# Varying a minibinder against a DUF2155 protein

The target is a DUF2155 domain-containing protein from Rhodobacterales, or possibly one domain of it.

Target sequence: MRILPVVVSAAICGVSAAWAQDALNAPGAIMRGLDAITGKVDQFEISVGETHEFGRLSILLSQCRYLPDNPATNSYAYVRIQDKNSTEVVFDAWMIASAPALSAMDHARYDVWLIRCRTDEVSSNGG

Starting binder: NIYDIIYLRYYYRRLLEELMRLLQAQAQAGRRGGRRRRRQRRQNEARIARIYRKLQRIIRLLA

Co-folded model of the target and the binder:
């Protein structure tokens, strides 16, 4: 009777524990912005709770979460973006570092996207 | 300047990779049938259109 040891071992080892990891909170995010009129691309950091100005946009970072296995790819930032002239909120959602268009602001002049969360072990220049 | 061009080319490449993943998902969805897959195709069409607009913007800036 050898039916149980092999099946049980494979099921325990392979599925849930080895590749699962909890997301961590980061103190900030590294982002880029494009001004489509000038063609200029800026990289900037925003600390959680901080508002950063980019052209006519006001960008508030509420949270940045990342998976420590690959922070450069597995980073997520919740941002709220307001156009300063109209006081209109033009974006209020999670941005995804690995898929910058999946959840993205549509704006006639600007693009803004997440590069990665800023972690304690990484210098302030993440790009 | 040269750094703007480098950043734009990198952004363009990321968007193109995202587009290719969505097009592959659209092709596979068409073979499985059903109402769920039709709904997913419509959602992906909106994402594809957004990427296309962003790619066009970058192309105009790099020309």
């Amino acid at each position: 009777m050898r039916i149980l040891p092999v099946v049980v071992s494979a099921a325990i080892c392979g599925v849930s524990a080895a590749w699962a990891q909890d997301a961590l909170n980061a103190p900030g995010a590294i982002m880029r912005g494009l001004d489509a009129i000038t063609g200029k691309v800026d990289q900037f950091e925003i600390s959680v709770g901080e508002t950063h100005e980019f052209g006519r946009l006001s960008i508030l970072l509420s949270q940045c979460r990342y998976l420590p296995d690959n922070p450069a790819t597995n980073s997520y930032a919740y941002v709220r973006i307001q156009d300063k002239n109209s006081t209109e909120v033009v974006f209020d959602a999670w941005m995804i570092a690995s898929a910058p268009a999946l959840s993205a602001m549509d704006h006639a002049r600007y693009d803004v996207w997440l590069i990665r969360c800023r972690t304690d072990e990484v210098s302030s220049n993440g790009g | 300047n040269i750094y703007d061009i480098i950043y734009l080319r990198y952004y363009y490449r990321r968007l193109l990779e995202e587009l290719m993943r969505l097009l592959q998902a659209q092709a596979q969805a068409g073979r499985r049938g059903g109402r769920r897959r039709r709904r997913q195709r419509r959602q992906n069409e909106a994402r594809i259109a957004r990427i296309y607009r962003k790619l066009q913007r970058i192309i105009r800036l790099l020309a």

All structures and binding outcomes here are computed predictions, and none has been measured.

## 1. D4->R and L61->K

Binder D4 rests against target K40 and hydrogen-bonds to the V41 backbone, while binder L61 touches target L34, A36 and G39. Together, the substitutions appear to strongly disfavor predicted binding.

No reliable pose emerges, and the starting design stays. Arginine may be repelled by K40, and lysine may suit the nonpolar patch poorly.

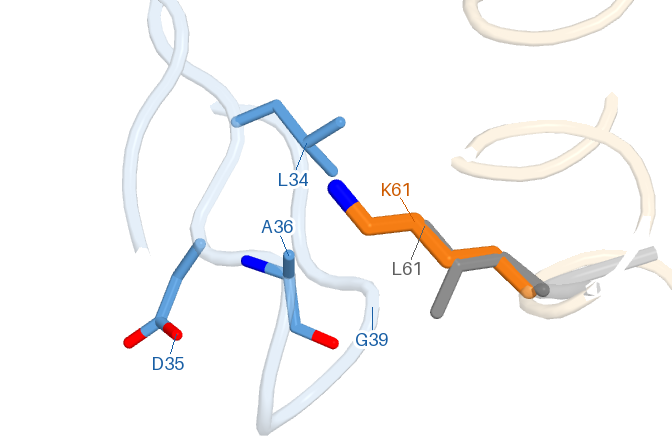
L61->K overlaid on the earlier pose near target L34, A36 and G39, with the old side chain gray, the new one orange and target residues blue. Only one of the repeated predictions is pictured each time, with dashes for its possible hydrogen bonds; the text follows the consensus of the predictions, so the two can differ.

## 2. R14->H and K54->F

Binder R14 hydrogen-bonds to the backbone of target A97 and S98. Binder K54 bonds to the target's M105 backbone and forms a salt bridge with D111. When both change, modelled contact with the target should weaken sharply.

The variant has no dependable placement and is dropped. Histidine has less reach than arginine, and phenylalanine cannot make lysine's polar bonds, so either could be responsible.

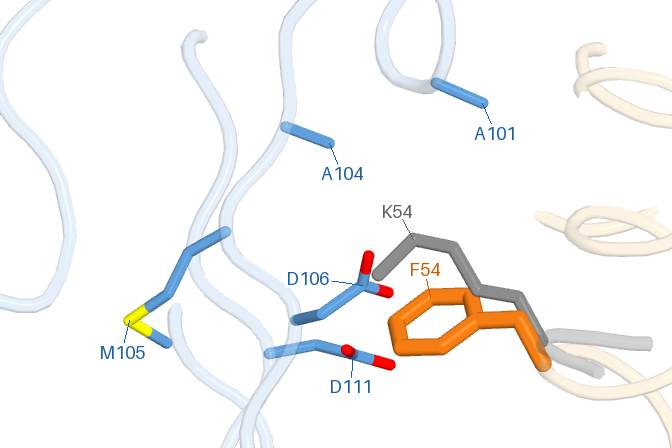
K54->F overlaid on the earlier pose near target M105 and D111.

## 3. D4->G and I51->Q

Binder D4 sits by target K40 and V41, and binder I51 lies against target A101. The predicted outcome is a large loss of binding.

The pose is uncertain, and neither change is kept. Glycine may loosen the first helix, while glutamine puts a polar group at a nonpolar contact.

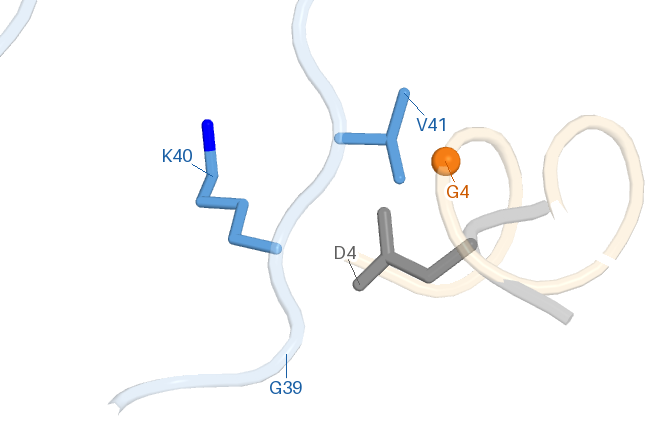
D4->G overlaid on the earlier pose near target K40 and V41.

## 4. R50->I

Binder R50, in the second helix, hydrogen-bonds to the backbone of target A101 and L102 and pairs with D106. Taken on its own, R50->I appears to heavily disfavor predicted binding.

The variant finds no convincing pose and is discarded. Isoleucine offers neither charge nor side-chain hydrogen bonds, which this target loop probably needs.

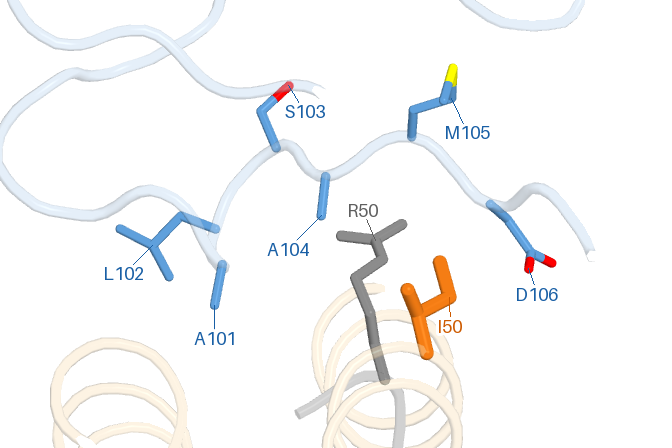
R50->I beside target A101, L102 and D106.

## 5. L8->M and R21->M

Binder L8 nestles against target L34 and V41, while binder R21 only grazes target S98. With both applied, modelled binding should strengthen.

M8 keeps the same partners, and M21 makes no lasting contact. Flexible methionine may fit the nonpolar strand surface better, or removing a charge from an arginine-rich binder may help. This becomes the best design so far.

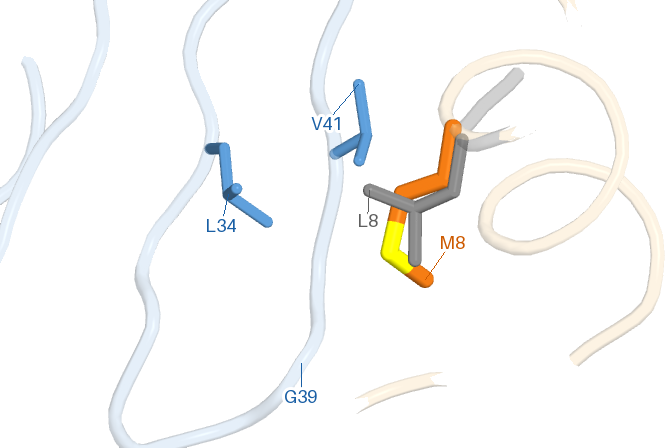
L8->M beside target L34 and V41.

## 6. E18->D

Binder E18 touches target A99 and A101 and hydrogen-bonds to the backbone of A101 and L102. The outcome of shortening it is a predicted gain in binding.

D18 keeps the A101 bond and now rests against L102 instead of bonding to it. Binder M21 and L22 also reach L102, although binder R50 loses its salt bridge to target D106 and K54 packs less against D111. The shorter side chain may let the first helix settle around L102. D18 is carried forward.

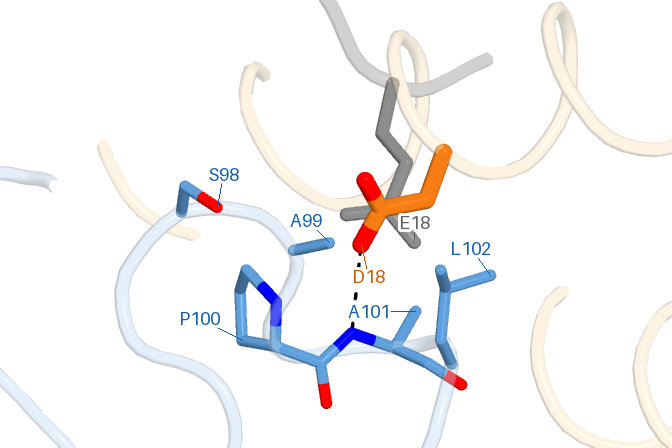
E18->D beside target A99, A101 and L102.

## 7. Y11->K

Binder Y11 lies against target P100, D111 and W113. By itself, Y11->K appears to strongly disfavor computed binding.

No trustworthy pose remains, so Y11 stays. Lysine could in principle pair with D111, but it probably cannot replace a broad aromatic ring against proline and tryptophan.

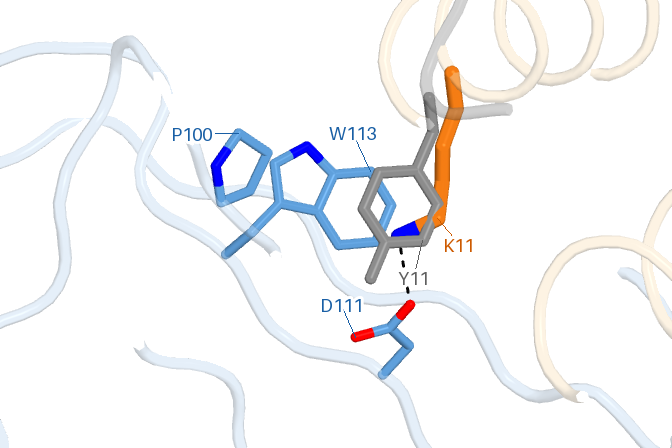
Y11->K beside target P100, D111 and W113.

## 8. Y7->T and R47->E

Binder Y7 contacts target R32 and V41, and binder R47 hydrogen-bonds to the target's L102 backbone. When both are replaced, predicted binding should weaken.

T7 keeps both partners, but E47 only brushes L102, and binder R50 loses its bond to target A101. Binder K54 regains packing on target D111. Glutamate cannot donate arginine's hydrogen bond, and threonine covers less surface than tyrosine, so both may contribute. Neither is kept.

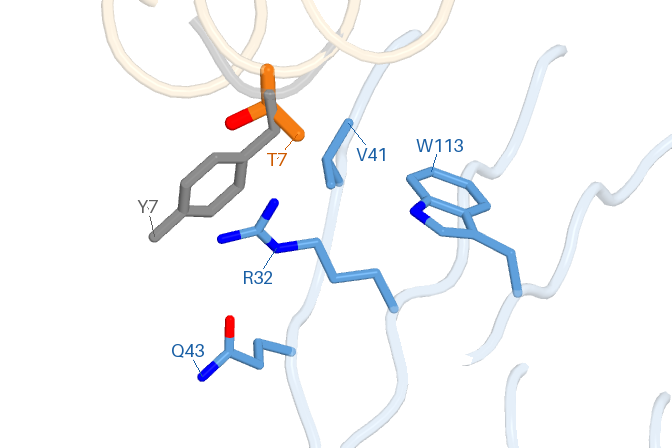
Y7->T beside target R32 and V41.

## 9. D4->S and Q56->R

Binder D4 still meets target K40 and the V41 backbone, whereas binder Q56 has no regular partner. The computed outcome is a gain in binding.

S4 preserves those contacts and also packs against V41, while binder R50 picks up target A104. R56 stays off the interface. A small, neutral hydrogen bonder may fit this strand better, though an indirect effect of R56 is possible. Both join the best design so far.

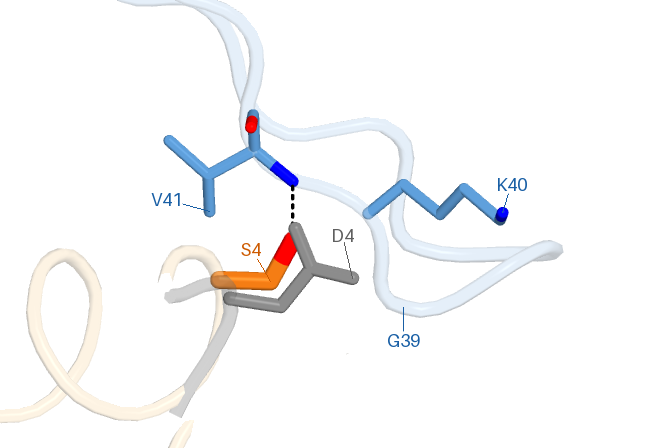
D4->S beside target K40 and V41.

## 10. D18->E and M21->R

Binder D18 touches target A99, A101 and L102, and binder M21 also leans on L102. Restoring the starting residues appears to disfavor predicted binding.

E18 regains its L102 backbone bond, but neither position now packs on that leucine. R21 bonds to the target's S98 backbone, while binder R14 loses its hold on S98 and P100. Despite small packing gains elsewhere, the exchange seems costly, consistent with variant 6. D18 and M21 stay.

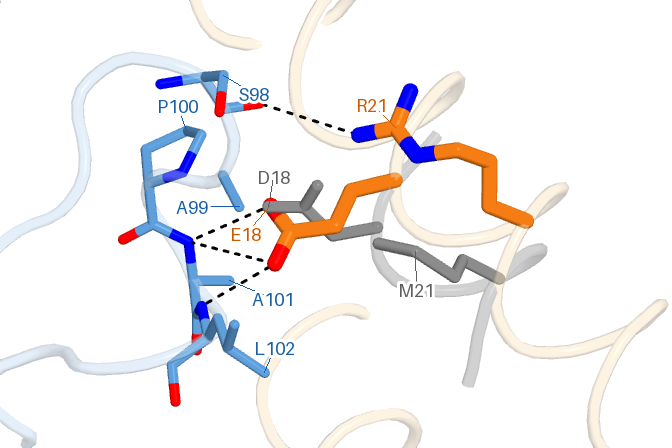
D18->E and M21->R beside target S98, A101 and L102.

## 11. L15->I and D18->T

Binder L15 touches target A101, and binder D18 hydrogen-bonds to that residue's backbone. With both substituted, modelled binding should weaken drastically.

The variant cannot be placed with confidence and is set aside. Both new side chains branch close to the backbone, which may strain the helix or crowd the target loop.

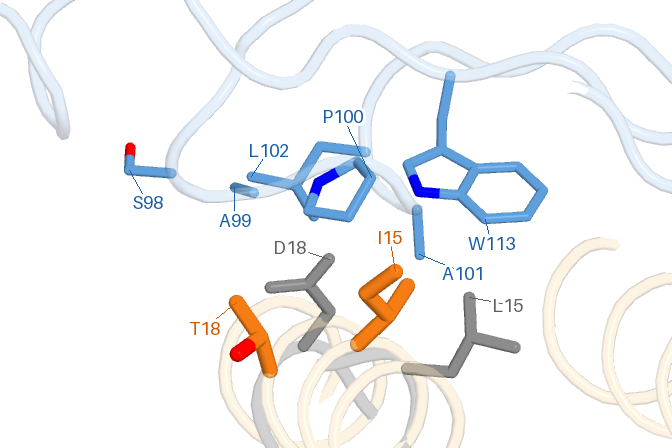
L15->I and D18->T overlaid on the earlier pose near target A99, A101 and L102.

## 12. S4->H and R57->L

Binder S4 sits against target K40 and V41. Binder R57 touches target A36, bonds to the backbone of H107, A108 and Y110, and forms a salt bridge with D111. The outcome is a large predicted loss of binding.

There is no reliable pose, and both changes are dropped. Leucine cannot sustain that polar network, and histidine may be too bulky at position 4.

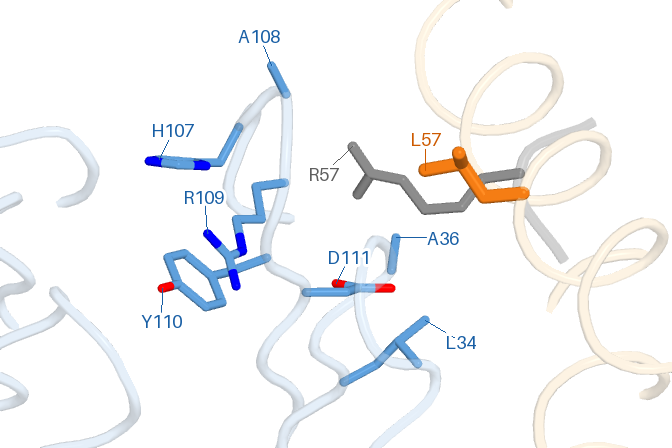
R57->L beside target H107, A108, Y110 and D111.

## 13. R32->G and E45->A

The binder's own R32, in its loop, and E45, in its second helix, have no steady hold on the target. Together, the substitutions appear to be binding-neutral in the prediction.

The new residues also stay clear, which probably explains the tolerance, although binder D18 stops packing on target L102. Neither is adopted.

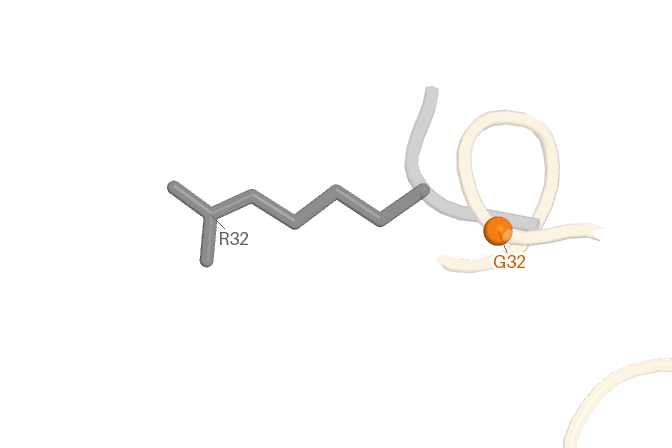
Binder R32->G, with no target residue close enough to draw.

## 14. M20->Q

Binder M20, in the first helix, has no consistent target partner. When M20->Q is applied, predicted binding should persist essentially unchanged.

Q20 is also off the interface. Binder D18 again loses its packing on target L102, suggesting that this one contact is dispensable. M20 stays.

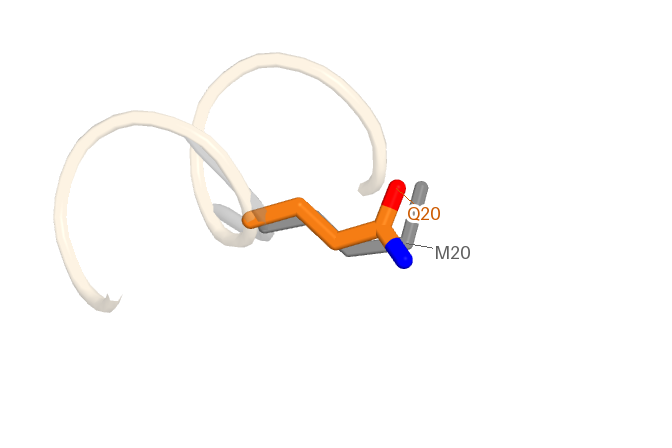
M20->Q, with no target residue close enough to draw.

## 15. Y7->V and R57->P

Binder Y7 rests on target R32 and V41, while binder R57 ties into the target's H107–D111 stretch. The computed outcome is a large loss of binding.

V7 retains both partners, but P57 touches only target A36, with all three backbone partners and the salt bridge gone. Other contacts shift, including a new bond from binder Y11 to target D111. The lost network is a likely cause, and proline may also distort the helix. The variant is dropped.

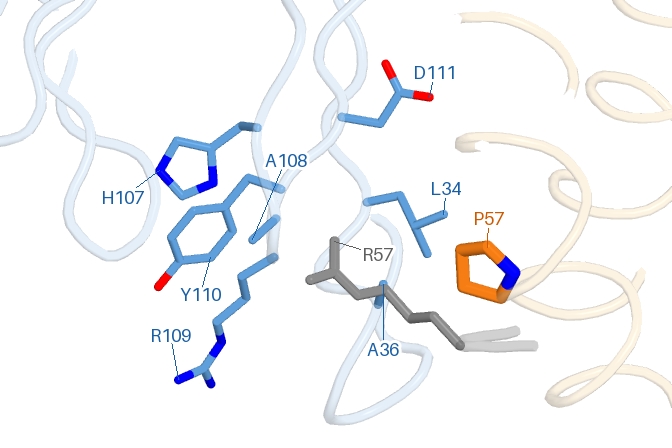
R57->P beside target A36, H107, A108, Y110 and D111.

## 16. M8->N and R14->Q

Binder M8 touches target L34. Binder R14 bonds to the backbone of target A97 and S98 and lies against P100. As a pair, the substitutions appear to strongly disfavor predicted binding.

No convincing pose survives, and neither is kept. Asparagine is probably a poor partner for leucine, and glutamine lacks arginine's reach and charge.

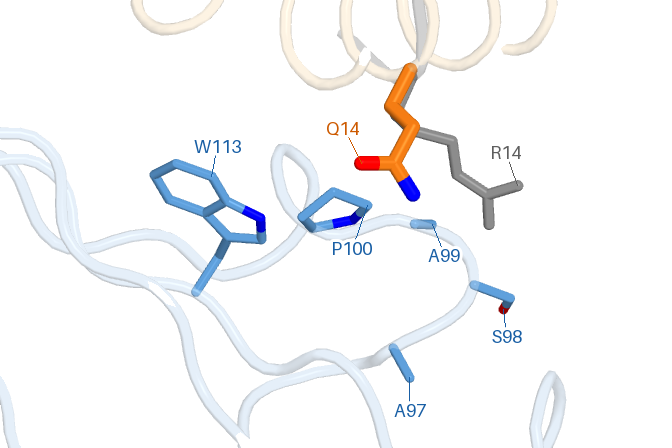
R14->Q beside target A97, S98 and P100.

## The best design and what the target favors

Variant 9 is the best overall, carrying D4->S, L8->M, E18->D, R21->M and Q56->R. It has a confidently modelled interface and is predicted to bind far better than the starting design.

Final binder: NIYSIIYMRYYYRRLLEDLMMLLQAQAQAGRRGGRRRRRQRRQNEARIARIYRKLRRIIRLLA

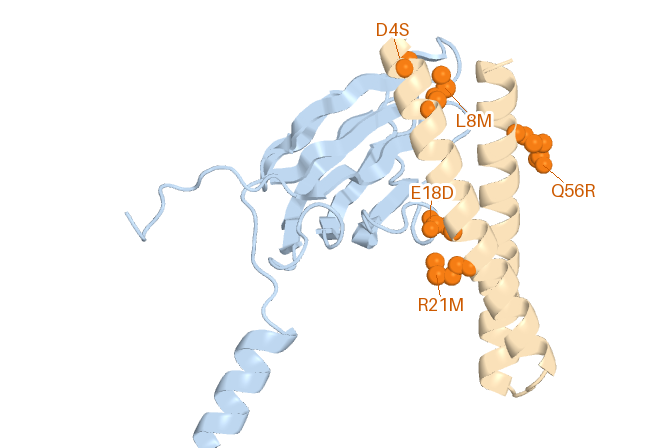
The final complex, with the target pale blue, the binder pale orange and side chains that differ from the start as orange spheres.

Along the target's strands, the predictions favor a small polar serine at binder position 4, tyrosine at 7, and nonpolar side chains at 8 and 61 against target L34. Binder position 11 appears to need its aromatic ring against target P100 and W113.

Around target A101 and L102, they favor aspartate over glutamate at binder position 18, surrounded by nonpolar L15, M21, L22 and I51. The target's loop backbone and its acidic D106 and D111 suit long, positive hydrogen-bond donors: binder R14, R47, R50, R53, K54 and R57. Binder positions 20, 32 and 45 seem tolerant.

The predictions argue against swapping those donors for shorter or nonpolar residues, putting polar groups on the nonpolar contacts, or placing proline in the second helix. The clearest evidence is for binder Y11, D18 and R50, each tested alone. Most other preferences are inferred from paired substitutions or modelled contacts.